# A minibinder against a bacteriophage CI repressor domain

The target is a bacteriophage CI repressor N-terminal domain-containing protein.

Target sequence: MDIIKKIKMAIAYSEITQGELASRMNMSPQAFSQRMKTGKFSSDDLDKIAEALGAEFSFKIKFPDGTEI

Starting binder: SALAEALRVVSEAQQTGQAGPLRLAREVARAVPHATRREALRLLDGAIEVVEQIEALAREEGFRPVARRARSSRRRLRRLRRDVRRGRPPAAQ

Every structure and binding outcome here is computed, with no experimental measurement behind it.

## The face around target M9

The first candidate, V66Y, is predicted to reduce affinity sharply. V66, in binder helix 4, lies against target M9, A12 and Y13, and with tyrosine there the complex can no longer be modelled with confidence. The likely reading is that a snug hydrophobic site has no room for the ring. The starting design remains the running best.

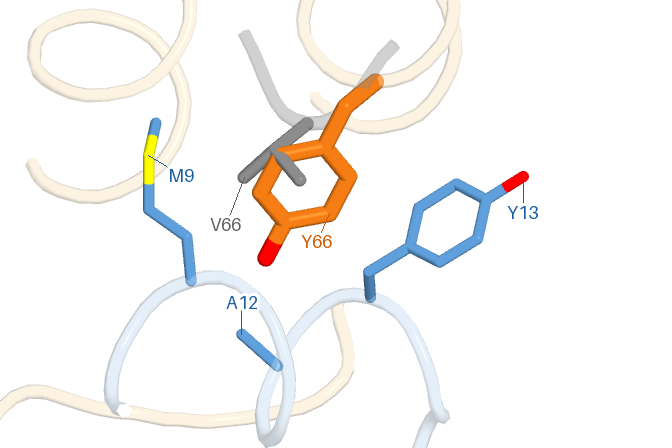
V66Y beside target M9, A12 and Y13, with the old side chain gray, the new one orange and target residues blue. Each close-up shows one of several predicted models, with close polar atoms joined by dashes; the text counts only contacts that most of the models share.

My guess from the modelling is that L57I weakens binding. From binder helix 3, leucine rests on target K5, K8 and M9. Isoleucine keeps K5 and M9 but misses K8, and binder V66 loses target A12. Branching closer to the backbone probably shortens the side chain's useful reach, so leucine stays.

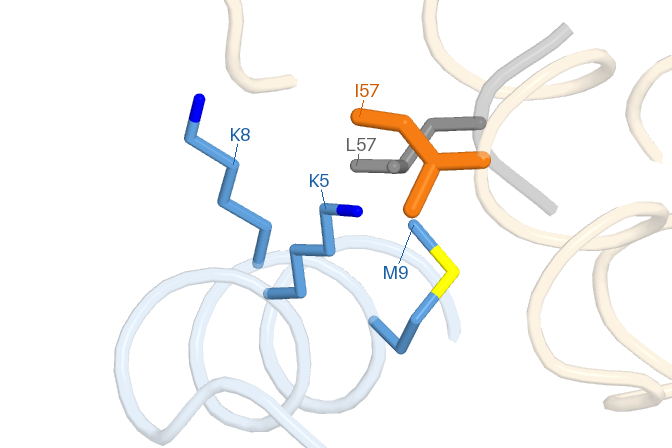
L57I with target K5, K8 and M9.

Under F63L, predicted binding is worse. In the loop between binder helices 3 and 4, leucine touches target M1 and M9 just as phenylalanine does. The differences lie elsewhere: binder E61 shifts its packing from target K5 to M1, V66 loses target A12, and binder E12 loses its hydrogen bond to target T17. A subtle reseating of the binder may be the cost, and the mutation is dropped.

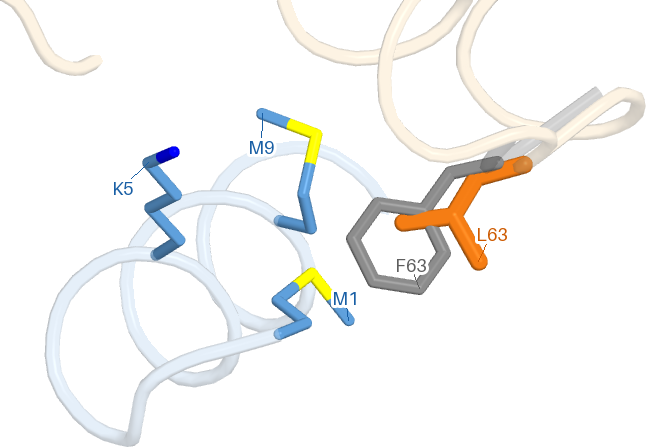
F63L with target M1, K5 and M9.

## The first binder loop and the central helices

The Q18G variant is computed to be roughly neutral for affinity. Binder Q18, in the loop after helix 1, packs against the target's K8, I11 and Q18, whereas glycine only grazes this area. Binder G20 gains a backbone hydrogen bond with target I16, but binder E5 approaches the like-charged target E20, and binder E12 stops packing on target T17. Gains and losses may cancel; the running best is unchanged.

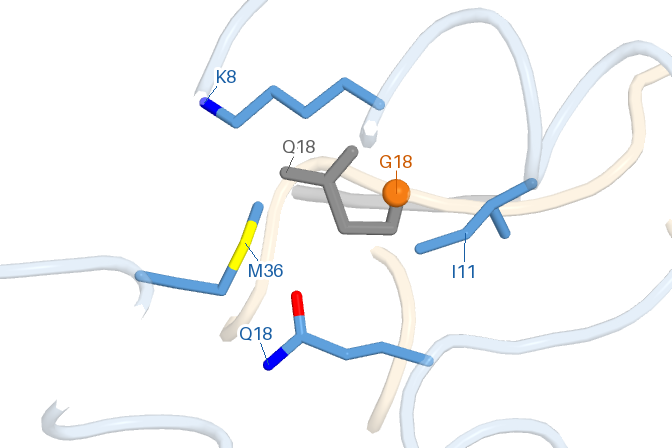
Binder Q18G with the target's K8, I11, Q18 and M36.

I expect I54L to weaken binding severely. I54, in binder helix 3, only brushes target M9 and A12, yet its isomer leaves no reliable model of the complex. Such light contacts do not explain the result, though isoleucine's shape may matter to the packing of the binder's own helices. I54 stays.

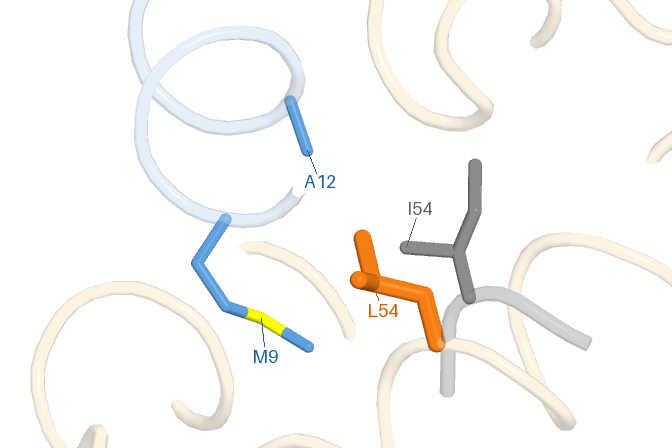
I54L with target M9 and A12.

With R23L, modelled binding is better. In binder helix 2, arginine makes a backbone hydrogen bond to target E15 and a salt bridge with target E20. Leucine keeps the hydrogen bond and gives up the salt bridge to pack against target E15 and I16. Binder G20 also gains a backbone hydrogen bond with I16, while binder E12 loses its contacts with target T17.

An exposed salt bridge competes with water and is often worth little, so covering a nonpolar patch is plausibly the better trade. The R23L candidate becomes the running best.

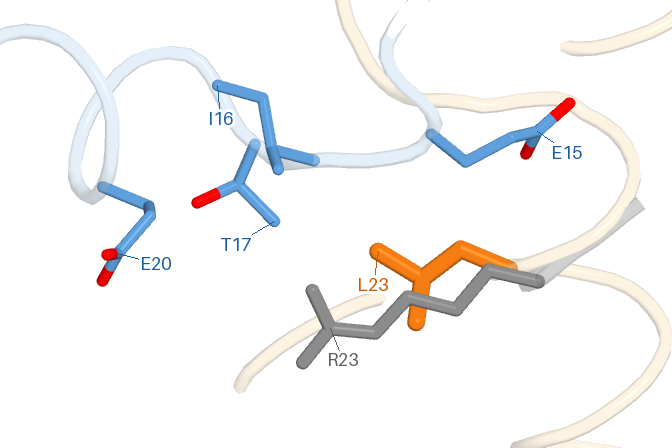
R23L with target E15, I16, T17 and E20.

## Charged side chains on binder helices 3 and 4

In complex with the target, the R69W variant has lower predicted affinity. R69, in binder helix 4, lies on target Y13, hydrogen-bonds to its backbone and forms a salt bridge with target E15. Tryptophan preserves only the packing, and binder Q18 also loses target I11. A broad ring apparently cannot replace the polar interactions, so arginine is retained.

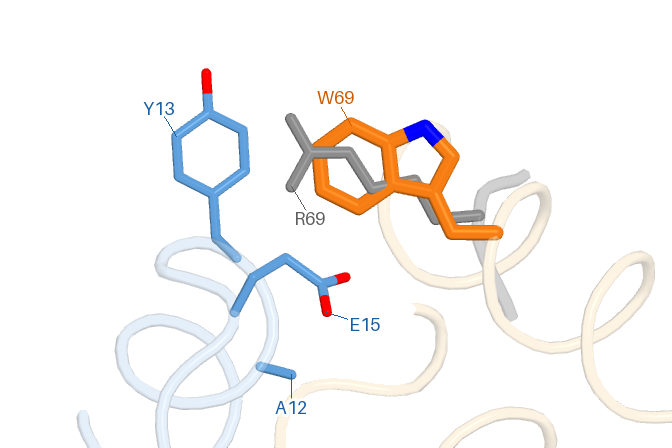
R69W with target A12, Y13 and E15.

Going by the prediction, E61Q leaves binding about unchanged. The glutamate in binder helix 3 both packs against target K5 and pairs with its charge. Glutamine loses the salt bridge, keeps the packing and adds target M1, while binder Q18 slips off target I11. This charge pair seems dispensable, but with no clear gain the running best keeps E61.

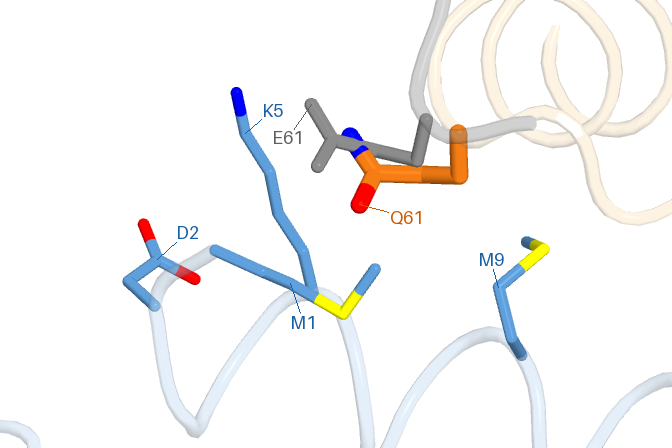
E61Q with target M1, D2, K5 and M9.

Under R69E, binding is expected to be far worse. All of arginine's contacts with target Y13 and E15 disappear, and the new carboxylate sits close to that of E15. Binder V66 loses target A12 as well. Tryptophan merely removes the attraction, whereas glutamate turns it into repulsion, which would account for the larger penalty. The mutation is discarded.

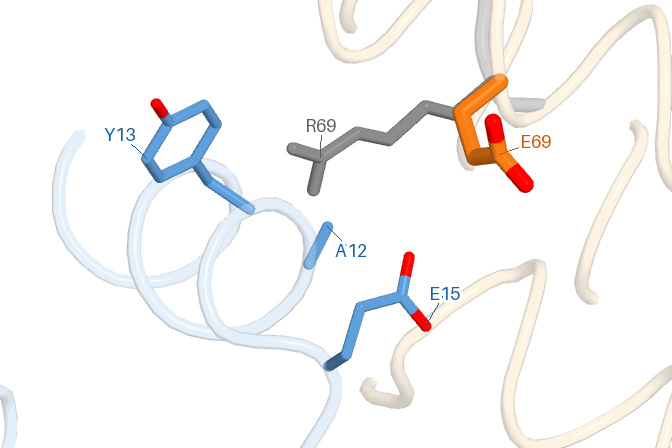
R69E with target A12, Y13 and E15.

## Around target M9, A12 and E15

A58S comes out of the calculation as an essentially neutral change. Alanine in binder helix 3 hardly reaches target M9, while serine packs against it, and binder E12 regains its packing and hydrogen bond with target T17. The added contacts bring no evident benefit, perhaps because a hydroxyl is an indifferent partner for methionine. A58 stays.

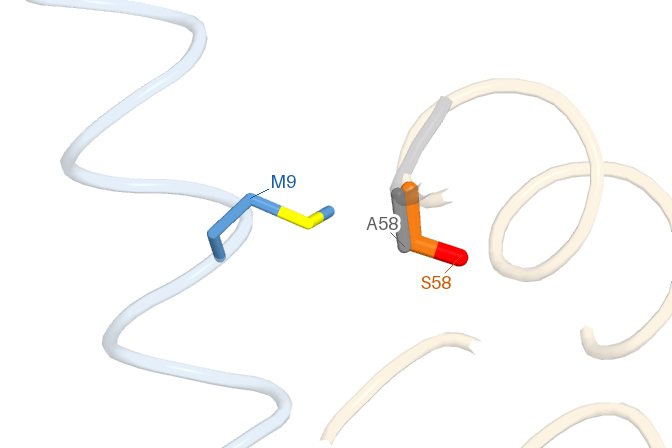
A58S with target M9.

My reading of the prediction is that P21H weakens binding greatly. Proline, at the start of binder helix 2, sits against target A12; with histidine, no trustworthy arrangement of the complex emerges. A compact, rigid residue probably both sets up the helix and allows a close approach that an imidazole would obstruct. Proline is kept.

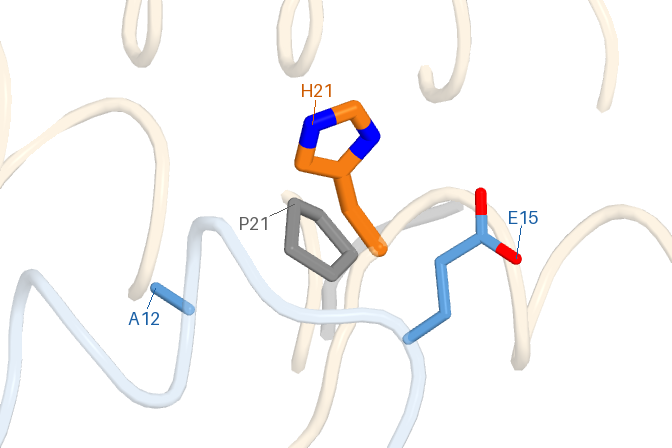
P21H with target A12 and E15.

With R69H, computed binding is worse. Histidine gives up arginine's packing and hydrogen bond at target Y13 and only skims E15, and new contacts from binder E61 and F63 to target M1 do not compensate. Shorter and mostly uncharged at neutral pH, it supports the inference from tryptophan and glutamate that this site wants both reach and positive charge. R69 remains.

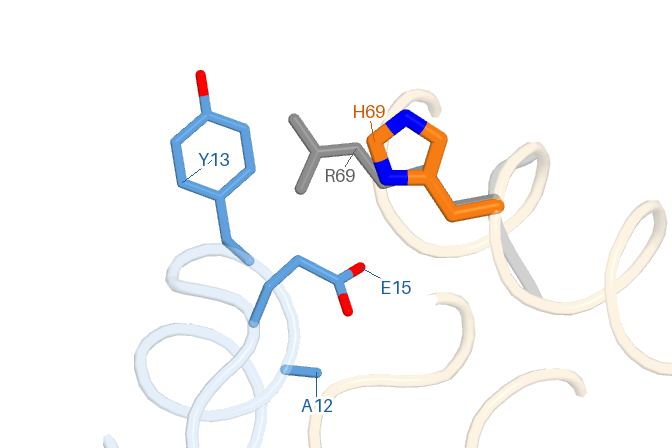
R69H with target A12, Y13 and E15.

## Binder helix 1 and the flanks of the interface

The E12L variant is a predicted affinity-reducing change. In the running best, E12 of binder helix 1 hydrogen-bonds to the backbone of target G19. Leucine cannot do that and packs on target T17 instead. G19 lies near the start of a target helix, where free backbone amides tend to welcome a carboxylate, so a nonpolar group is probably a poor substitute. Glutamate stays.

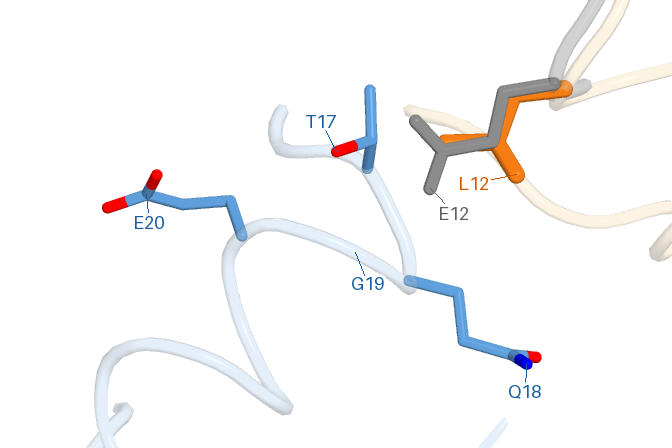
E12L with target T17, Q18, G19 and E20.

The modelling suggests that F63V strengthens binding. In the running best, the phenylalanine in this binder loop packs on target M9, and valine does the same. What changes is nearby: binder A58 now packs on M9 and binder E61 on target M1.

The compact side chain may let helix 3 settle closer. Shrinking the residue is not enough in itself, since leucine fared worse, albeit before R23L; valine's particular shape seems to count. The running best now carries R23L/F63V.

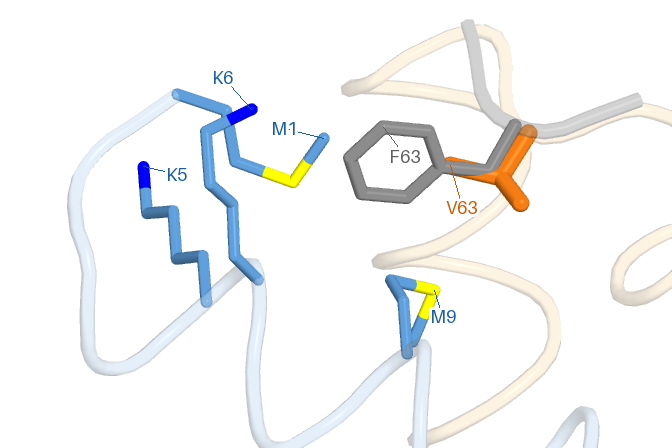
F63V with target M1, K5, K6 and M9.

Under V63Q, predicted binding is much worse. Glutamine still touches target M9, but binder A58 loses M9 and V66 loses target A12, and a new salt bridge from binder E60 to target K5 does not rescue it. A longer, polar side chain probably disturbs this hydrophobic cluster. The V66 contact with A12 also goes missing with leucine at this position. Valine is retained.

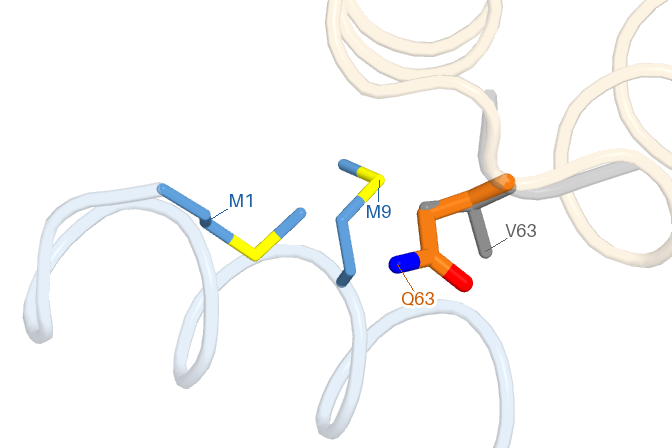
V63Q with target M1 and M9.

For the modelled complex, L57M is about neutral for affinity. Methionine covers target K5, K8 and M9 as leucine does. Binder Q18 gains a hydrogen bond to target Q18, while binder A58 loses M9. Taken with isoleucine, this suggests the position needs a nonpolar side chain that reaches the stems of both lysines. The running best keeps leucine.

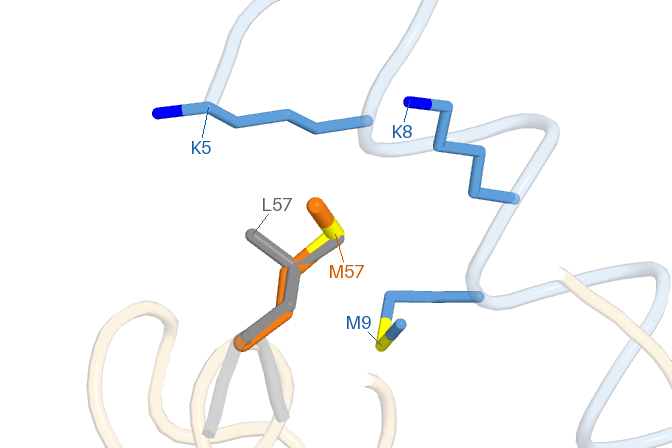
L57M with target K5, K8 and M9.

My expectation is that E12Y weakens binding substantially. Tyrosine still hydrogen-bonds to the backbone of target G19, and it exchanges glutamate's packing on target T17 for packing on the target's Q18 and G19. These contacts alone do not explain so large a drop. Both leucine and tyrosine remove the negative charge, which may matter more than the hydrogen bond itself, and the ring may also fit awkwardly. E12 stays.

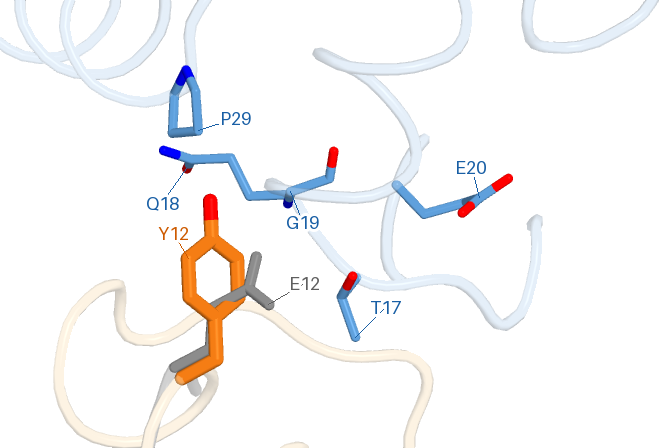
E12Y with target T17, Q18, G19, E20 and P29.

With binder Q18T, binding is predicted to be better. Threonine preserves glutamine's packing on target K8 and I11 and adds a hydrogen bond to the backbone of K8. Elsewhere, binder E60 gains a salt bridge with target K5, and A58 loses target M9.

Since glycine was about neutral earlier, glutamine probably contributes little, while threonine's short branch can both pack and place a hydroxyl by the target backbone. This candidate becomes the running best.

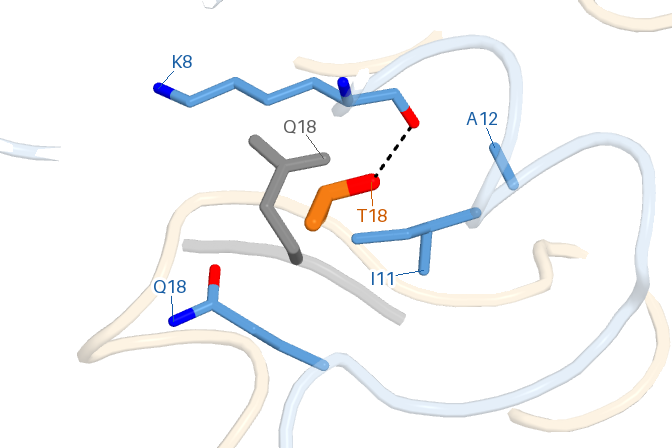
Binder Q18T with the target's K8, I11, A12 and Q18.

## The interface as a whole

The best design overall carries Q18T/R23L/F63V. It is predicted to bind far better than the starting design, and its interface is modelled with confidence.

Final binder: SALAEALRVVSEAQQTGTAGPLLLAREVARAVPHATRREALRLLDGAIEVVEQIEALAREEGVRPVARRARSSRRRLRRLRRDVRRGRPPAAQ

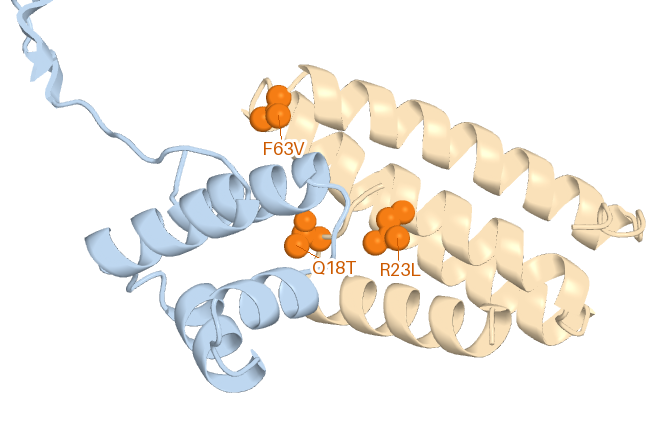
The final complex, with the target pale blue, the binder pale orange and the side chains that differ from the start as orange spheres.

The predictions favor a closely fitted nonpolar surface over the target helix bearing K5, K8, M9, A12 and Y13. On the binder, that means valine at 63 and 66, leucine or methionine at 57, proline at 21 and isoleucine at 54, with P65 resting on target Y13. Threonine at binder 18 suits target K8 and I11. Along the target's E15–I16 loop, leucine at 23 is favored over arginine, alongside backbone hydrogen bonds from binder G20, L22 and L23.

The modelled preference for charge is selective. Binder 69 wants arginine, to reach both the backbone of target Y13 and the side chain of E15, and binder 12 wants glutamate by target G19. The salt bridges from binder 23 and 61 appear expendable.

The predictions argue against bulky rings at binder 12, 21 and 66, glutamine at 63, and a negative charge at 69 facing target E15. Even conservative swaps deserve caution at 54, 57 and 63, where side-chain shape appears to matter as well as hydrophobicity.